A lysine projects from a helix of the target, a DUF211 domain-containing protein from the TACK group of archaea. Acidic residues share its helix, and hydrophobic side chains and a histidine lie on the neighbouring strands.

The target sequence: MSETRESVLITRLVLDVLKPHQPDIVEFSKRLAGVKGVRRVDSSVLEMDAETETVKLIIDGNDLDVEVIGETIKALGGAIHSVDATVVEKIERKR

The starting binder, an antibody Fv: VH: EVQLVESGGGLVQPGGSLRLSCAASGFTIGSKGMSWVRQAPGKGPEWVANILRAGGITHYVDSVKGRFTISRDNAKNSLYLQMNSLRAEDTAVYYCARISWFNSAFDYWGQGTLVTVSS VL: DIQMTQSPSSLSASVGDRVTVTCRASEFISYNLNWYQQKPGKAPKVLIYAASRLQSGVPSRFSGSGSGTDFTLTISSLQPEDFATYYCQQTQGDTYTFGQGTKLEIK

Folding the sequences together gives this model.
């Protein structure tokens, strides 16, 4: 008797991120979009200071890996201030 | 509950080797960034090495590069530190720690294992 | 390696005092700085992340400020449980170095 396994996947992550002015938001977002499982990165500057920018990131995808996303943001000089929202979906995996 | 338990410490002569182990429970060790941190008697913590979630990328403090190797075995849910060419200044309590994905803080630590390097 | 220098190395204070501890990085680290509290026989516990963000469960009397290379931890009204050693930690780039610590003692 085989059992169907259910998986719970993150499909959207909304982050408040503080970044230095470089890399710019375009390069920053392109690097994030390159992470496995990321389909779409929607980024917006919320506040601009002399040395930094506050950015809202909406990341959509399939089975988002928050560990890799966090490591990528850090490698780009960013610091996550908060996780503002997430979407998690249950799927059934046949095997 | 997340737990980390270090083992493998002991007394070793300069130039010797030790392999430290850290058994994880309450999470899958391959799903997280992990770190080794040491604290010499009467001193503050000193970061030693990281192994990242992404591609298993590793980084080391300059004083241990070429001598220490961080690794993990997902089947055993364990983190390791191979320490070669040990020196007196490597004497410390060694902790394994888990790296928080969003703030890079070390959010869980083990109890530590003592490594003493003396002749 | 990025070096982190804390000041002072120790200080004495009374319950109710406002205290400040500083941390200086040897190179630019943006906001990639955490503050920890360590009590004897215990592992360090994170208080502040991203230079100024309060960790969940940490009392609001703790605050952090600064960016770039100069950072400050402030305790606005010292409580008996706050006597401990405080460490800053940079998380910029590839390394995660700690400061040498500031020991806060009861006067």
């Amino acid at each position: 008797m085989s059992e169907t396994r259910e998986s719970v996947l993150i499909t959207r992550l909304v982050l408040d991120v503080l970044k230095p002015h470089q890399p710019d938001i375009v390069e920053f977002s392109k690097r994030l979009a390159g992470v496995k499982g990321v389909r779409r990165v929607d980024s917006s500057v919320l506040e601009m200071d002399a040395e930094t920018e506050t950015v809202k990131l909406i990341i959509d995808g399939n089975d988002l890996d928050v560990e890799v996303i966090g490591e990528t943001i850090k490698a780009l000089g960013g610091a996550i201030h908060s996780v503002d929202a997430t979407v998690v979906e249950k799927i059934e995996r046949k095997r | 509950e997340v737990q980390l338990v270090e083992s493998g410490g002991g007394l070793v002569q300069p130039g010797g080797s030790l392999r430290l182990s850290c058994a994880a429970s309450g999470f899958t060790i391959g799903s997280k960034g992990m770190s080794w941190v040491r604290q010499a008697p009467g001193k503050g913590p000193e970061w030693v090495a990281n192994i990242l979630r992404a591609g298993g990328i590793t980084h080391y403090v300059d004083s241990v590069k070429g001598r220490f190797t961080i690794s993990r075995d997902n089947a055993k849910n364990s983190l390791y530190l191979q320490m070669n060419s040990l020196r007196a200044e490597d004497t410390a309590v060694y902790y394994c720690a888990r790296i928080s994905w969003f703030n890079s803080a070390f959010d869980y630590w083990g109890q530590g294992t003592l490594v003493t390097v003396s002749s | 390696d990025i070096q982190m220098t804390q000041s002072p190395s120790s200080l004495s204070a009374s319950v109710g005092d406002r205290v400040t501890v500083t941390c200086r990085a040897s190179e630019f680290i943006s906001y990639n700085l955490n503050w920890y509290q360590q009590k004897p026989g215990k592992a360090p516990k994170v208080l502040i992340y991203a230079a100024s963000r309060l960790q969940s469960g940490v009392p609001s009397r703790f605050s952090g400020s600064g960016s770039g290379t100069d950072f400050t931890l402030t305790i606005s009204s010292l409580q008996p449980e706050d006597f401990a050693t405080y460490y800053c930690q940079q998380t910029q780039g590839d390394t995660y170095t700690f400061g040498q610590g500031t020991k806060l003692e009861i006067k």

Numbering is sequential along each chain, and residues without a heavy-chain or light-chain label belong to the target. The lysine, K74, meets light-chain CDR-L3, while the heavy chain covers E67, E71 and the adjoining hydrophobic patch. All structures and effects on binding here are computed, so they are plausible estimates rather than measurements. Each trial mutates the best design so far, called the template.

Trial 1 is heavy-chain R53->V + light-chain S52->N. The arginine, in CDR-H2, forms a salt bridge with D65, rests against E67 and hydrogen-bonds through its backbone to E71; the CDR-L2 serine has no steady partner. In this variant, predicted recognition of the target is better, and it becomes the template. Valine keeps the E67 and E71 contacts, and asparagine grazes H81. The salt bridge is apparently dispensable.

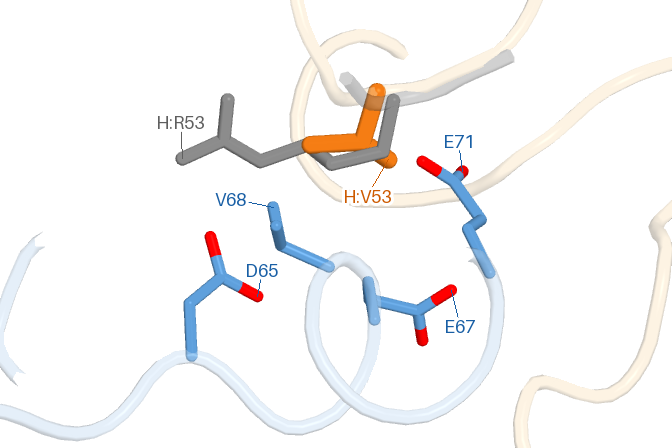
Heavy-chain R53->V beside target D65, E67, V68 and E71, with the old side chain gray, the new one orange and target residues blue. Here and below, any dashes link polar atoms that lie close in one sampled model; the description keeps to bonds found in a majority of the models.

Trial 2 is heavy-chain L52->R + light-chain N32->R. The CDR-H2 leucine lies against E71, and the CDR-L1 asparagine hydrogen-bonds to the G77 backbone. In this model, the pair appears to leave the antibody worse at binding, so the template stands. Both arginines preserve those contacts, while K74 gains a hydrogen bond from light-chain Y96 and loses touch with heavy-chain S104. Added bulk and positive charge near a lysine may be unwelcome.

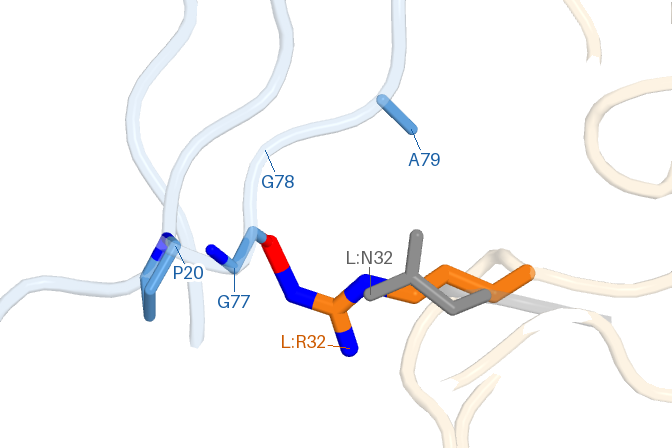
Light-chain N32->R with target P20, G77, G78 and A79.

Trial 3 is heavy-chain F102->Y + light-chain T91->I. The CDR-H3 phenylalanine covers I80 and S82; the CDR-L3 threonine bonds to K74 through its backbone. In our computational screen, the pair is predicted to strengthen binding, and both mutations are carried forward. Tyrosine retains I80 and isoleucine retains the backbone bond, while light-chain Y49 loses its hydrogen bond to the H81 backbone. These contacts do not explain the gain.

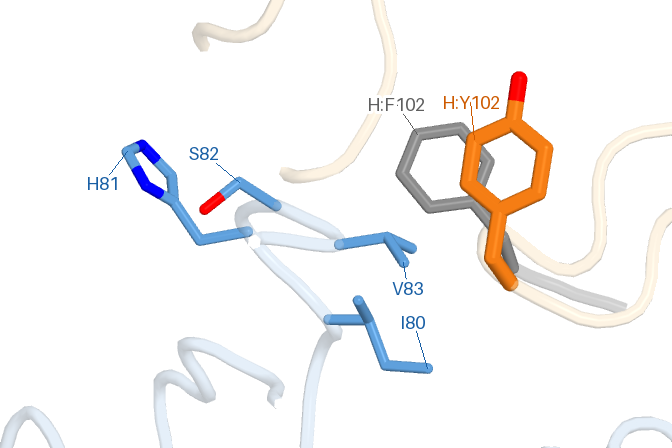
Heavy-chain F102->Y with target I80, H81, S82 and V83.

Trial 4 is the reversion light-chain N52->S, removing an asparagine that now hydrogen-bonds to H81. The prediction, in summary, is a neutral change, and asparagine stays. Serine makes no lasting contact, which suggests that this bond adds little and that the gain in trial 1 comes mainly from the heavy-chain mutation.

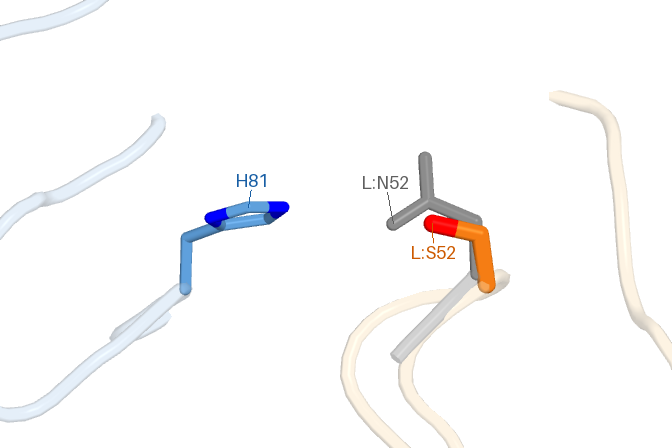
Light-chain N52->S with target H81.

Trial 5 is light-chain S30->I + light-chain Y49->I. The CDR-L1 serine brushes K19, P20 and T52, and the framework tyrosine skims I80 and H81. It seems that the pair, placed in the template, is unfavorable to modelled binding, and it is dropped. Light-chain I30 reaches L18 and T52, but light-chain I49 finds no steady partner. Light-chain Y31 loses T52 and light-chain N32 loses its G77 bond, so the new packing may come at its neighbours' expense.

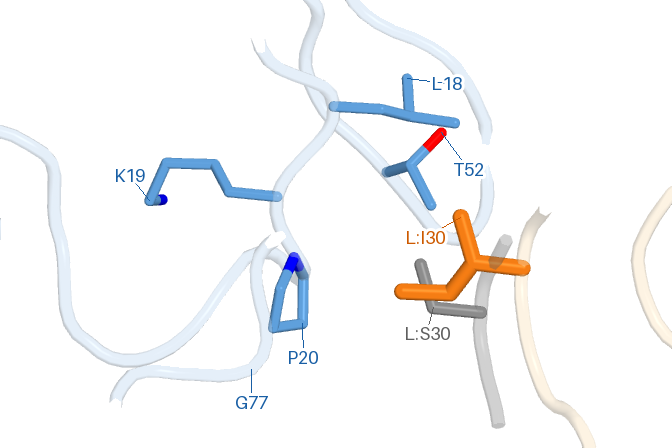
Light-chain S30->I with target L18, K19, P20, T52 and G77.

Trial 6 is light-chain F28->Y + light-chain Y31->L, both in CDR-L1. The phenylalanine leans on E51, and the tyrosine spans L18 and T52. The pair is predicted to render the binder less potent than the template, which is retained. The new tyrosine still meets E51, but leucine reaches only L18. Losing the broad ring at light-chain position 31 is a plausible cause, though the trial does not isolate it.

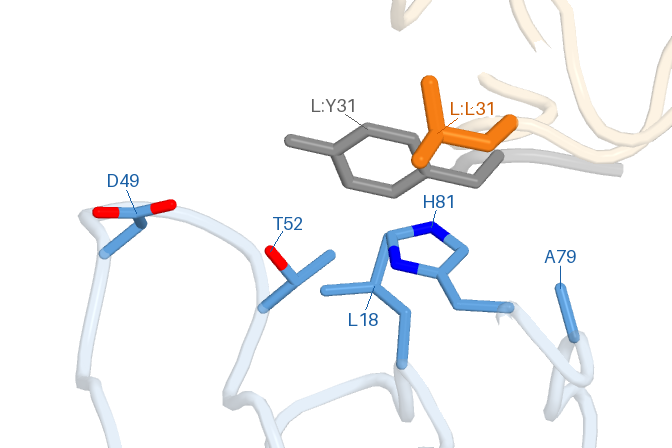
Light-chain Y31->L with target L18, D49, T52, A79 and H81.

Trial 7 is light-chain S30->D + light-chain Y96->D. The serine lightly touches K19, P20 and T52, and the CDR-L3 tyrosine lies against K74. In this variant, computed recognition is poorer, and neither mutation is kept. Light-chain D30 contacts T52, and light-chain D96 forms a salt bridge with K74. That charge pair may not repay the lost aromatic packing and the cost of stripping water from a carboxylate.

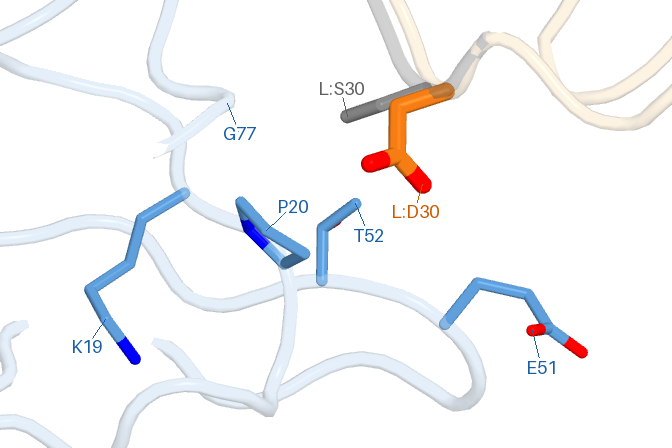
Light-chain S30->D with target K19, P20, E51, T52 and G77.

Trial 8 is heavy-chain W101->S. This CDR-H3 tryptophan nestles among L13, V66, E67, I80 and V83. In this model, the mutation appears to leave the antibody far worse at binding, and it is discarded. The complex can no longer be placed with confidence, so the new contacts are unknown. Presumably a small polar side chain cannot replace an indole that bridges helix and strands.

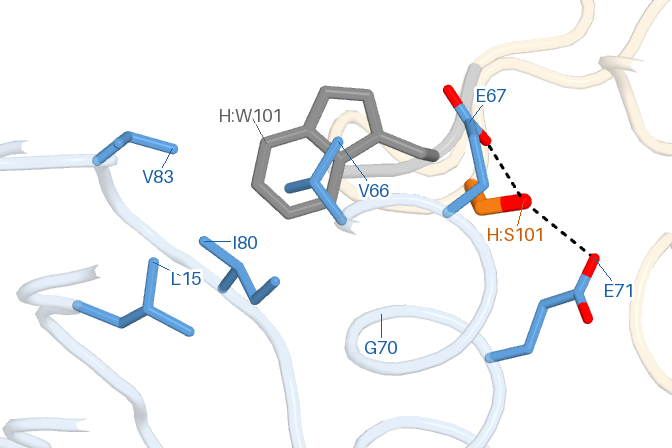
Heavy-chain W101->S with target L15, V66, E67, G70, E71, I80 and V83.

Trial 9 is heavy-chain V53->H. The valine touches E67 and V68, and its backbone bonds to E71. Our screen predicts that the mutation greatly weakens binding, so valine stays. Histidine directs its packing and hydrogen bonds to E67 alone; the E71 bond disappears, and heavy-chain A54 parts from V68. The ring probably shifts the loop from its seat on the helix.

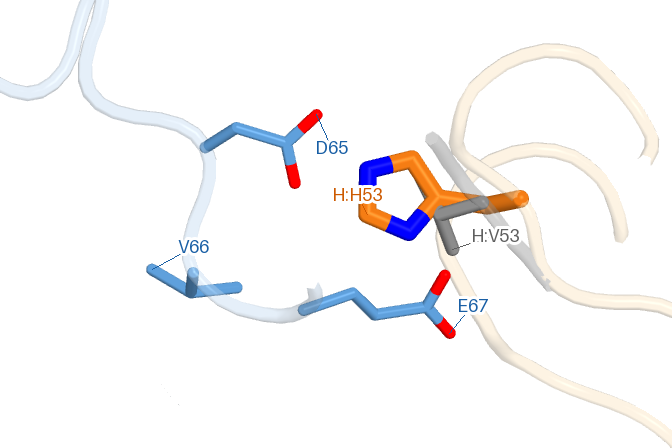
Heavy-chain V53->H with target D65, V66 and E67, the old binder laid onto the new pose.

Trial 10 is heavy-chain V53->A, replacing the same valine beside E67, V68 and E71. The computed verdict is a neutral change, and the template stands. Alanine gives up the side-chain packing but preserves the backbone bond to E71. Room for the loop to sit closely seems to matter more here than side-chain contact.

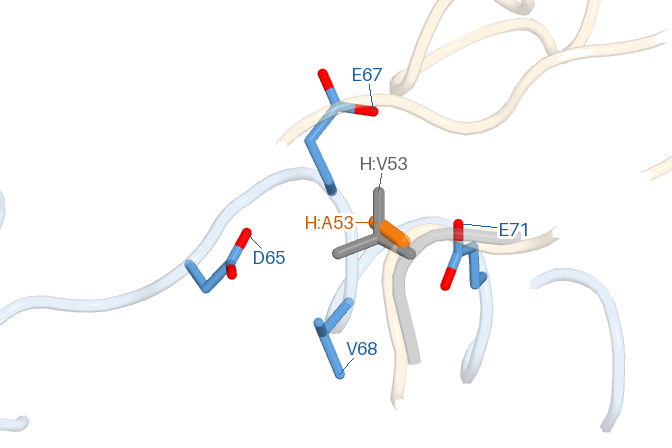
Heavy-chain V53->A with target D65, E67, V68 and E71.

Trial 11 is heavy-chain W101->V + light-chain R53->N. The tryptophan fills the hydrophobic patch, while the CDR-L2 arginine lies against H81 and bonds to its backbone. The pair seems strongly unfavorable to predicted binding and is not adopted. Valine reaches only V66 and E67, and asparagine touches H81 without the bond. Light-chain N32 also loses its G77 bond, although other residues gain contacts with V83, H81 and K74. Given trial 8, the missing indole is the likeliest cause.

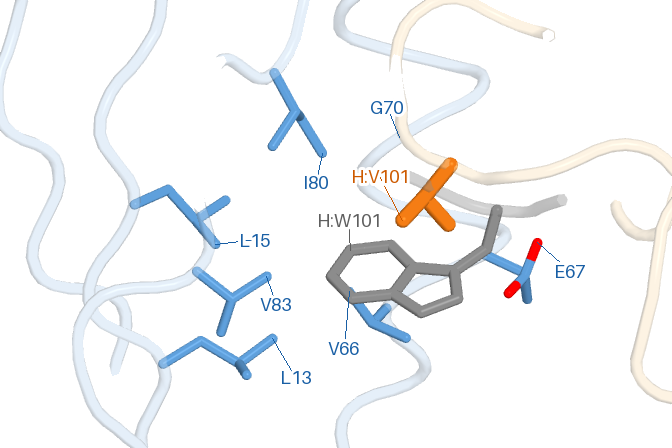
Heavy-chain W101->V with target L13, L15, V66, E67, G70, I80 and V83.

Trial 12 is light-chain Q92->Y, at a CDR-L3 glutamine that only grazes K74 and G77. The mutation is expected to render the binder more potent, and it joins the template. Tyrosine settles on G77, light-chain A50 meets H81, and the backbone of light-chain T95 bonds to K74. Glycine leaves the main chain exposed, a surface likely to suit a flat ring.

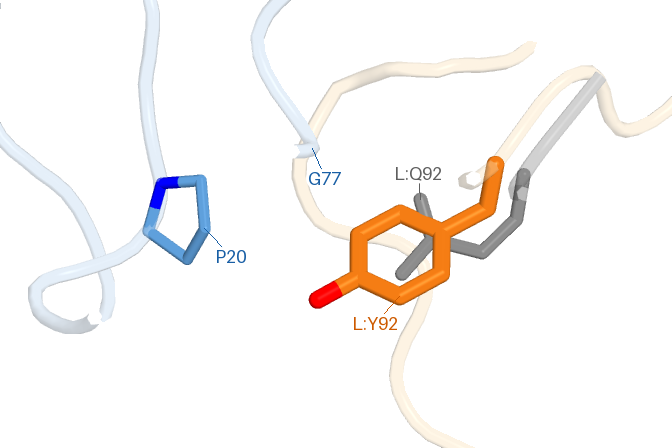
Light-chain Q92->Y with target P20 and G77.

Trial 13 is heavy-chain S31->K, at a CDR-H1 serine in marginal contact with E67. In this variant, predicted recognition is intact but no better, and serine remains. Lysine also just brushes E67, so its complementary charge probably stays mostly in water.

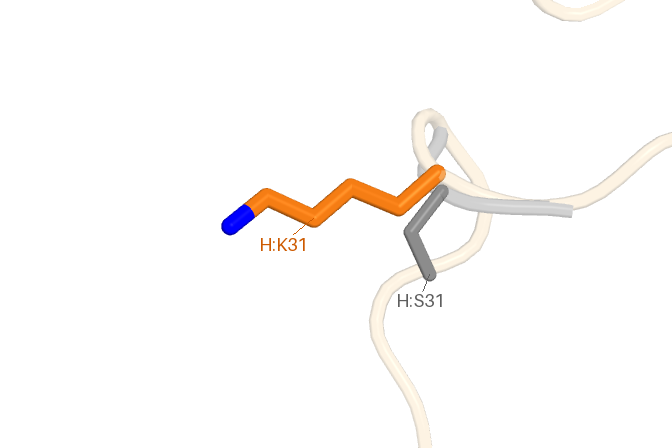
Heavy-chain S31->K, with no target residue close enough to be drawn.

Trial 14 is light-chain N32->V, replacing the asparagine bonded to the G77 backbone. In this model, the antibody appears far worse at binding, and the template is unchanged. Valine touches A79, but its side chain cannot hydrogen-bond. Heavy-chain S104 loses K74, light-chain F28 loses P20 and light-chain A50 loses H81, suggesting that the asparagine helps align several loops.

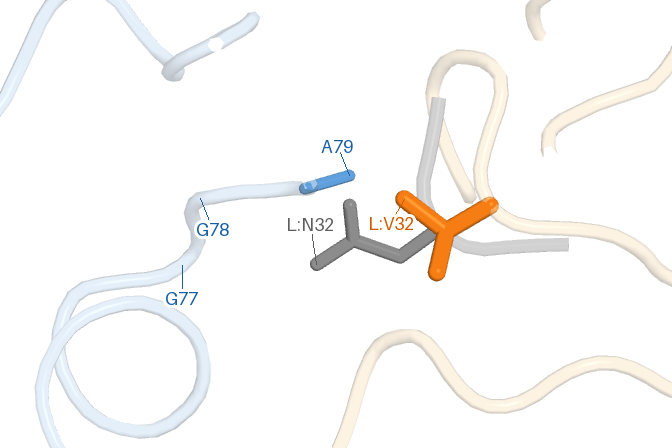
Light-chain N32->V with target G77, G78 and A79.

Trial 15 is heavy-chain G33->Y + light-chain Y96->E. The CDR-H1 glycine scarcely reaches E67 and E71, and the light-chain tyrosine flanks K74. In our screen, the pair is predicted to weaken binding sharply, and it is set aside. The new ring meets E71 and glutamate forms a salt bridge with K74, but the light-chain A50 and T95 contacts gained in trial 12 vanish. Crowding at the former glycine, loss of the ring beside K74, or both may be responsible.

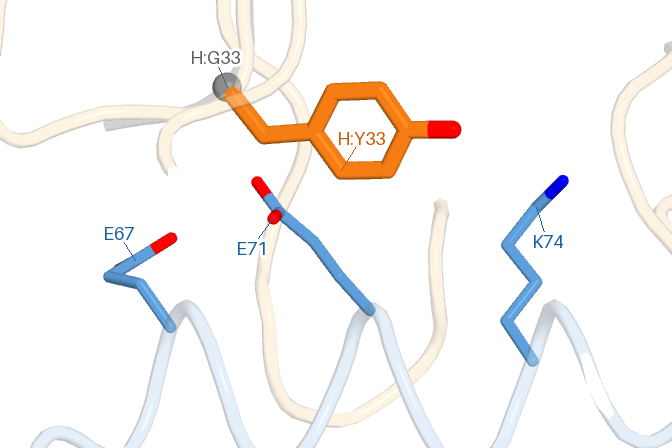
Heavy-chain G33->Y with target E67, E71 and K74.

Trial 16 repeats heavy-chain V53->A in the updated template, where valine contacts E67, V68 and E71. In summary, the prediction is again neutral, and valine is kept. Alanine holds only the backbone bond to E71, while heavy-chain K32 adds packing against E67. Either small side chain appears sufficient.

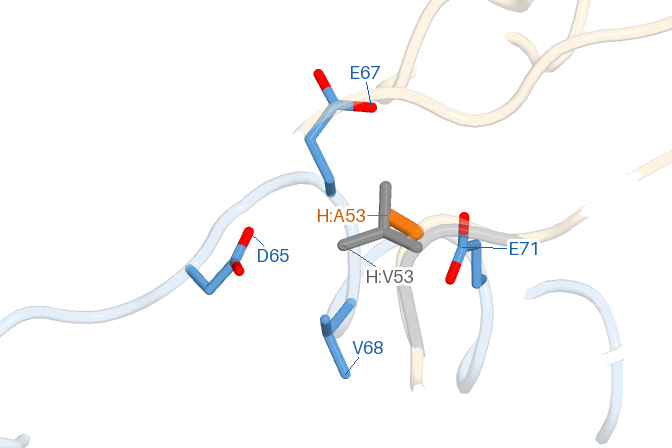
Heavy-chain V53->A beside target D65, E67, V68 and E71.

The best design carries heavy-chain R53->V + F102->Y and light-chain S52->N + T91->I + Q92->Y. It is predicted to bind far better than the starting antibody, and its interface is modelled with confidence.

Its sequence: VH: EVQLVESGGGLVQPGGSLRLSCAASGFTIGSKGMSWVRQAPGKGPEWVANILVAGGITHYVDSVKGRFTISRDNAKNSLYLQMNSLRAEDTAVYYCARISWYNSAFDYWGQGTLVTVSS VL: DIQMTQSPSSLSASVGDRVTVTCRASEFISYNLNWYQQKPGKAPKVLIYAANRLQSGVPSRFSGSGSGTDFTLTISSLQPEDFATYYCQQIYGDTYTFGQGTKLEIK

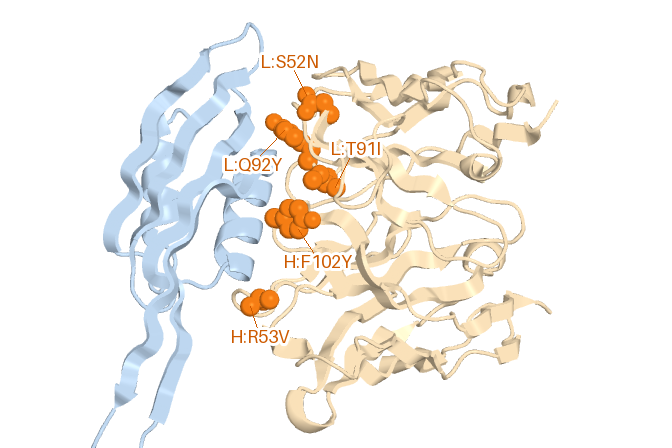
The whole final complex, with the target pale blue, the binder pale orange and side chains that differ from the start as orange spheres.

The predictions favor a binder with two side-chain anchors: a large aromatic, heavy-chain W101, in the patch formed by L13, V66, I80 and V83, and a compact hydrogen-bonding residue, light-chain N32, at the G77 backbone. They also favor tyrosine at light-chain position 92 to cover G77, and valine or alanine at heavy-chain position 53, where the backbone bonds to E71. K74 is held by CDR-L3 backbone bonds and the ring of light-chain Y96. That ring and light-chain Y31 appear worth keeping, although the evidence comes only from paired mutations, as it does for heavy-chain Y102 and light-chain I91.

The predictions disfavor shrinking the tryptophan, replacing the anchoring asparagine with valine, and placing histidine at heavy-chain position 53. They give no encouragement to added charge either, since no variant introducing a charged residue improves on its template, even when it forms a salt bridge with K74. Despite its charged helix, this site appears to reward close aromatic packing and well-placed backbone hydrogen bonds.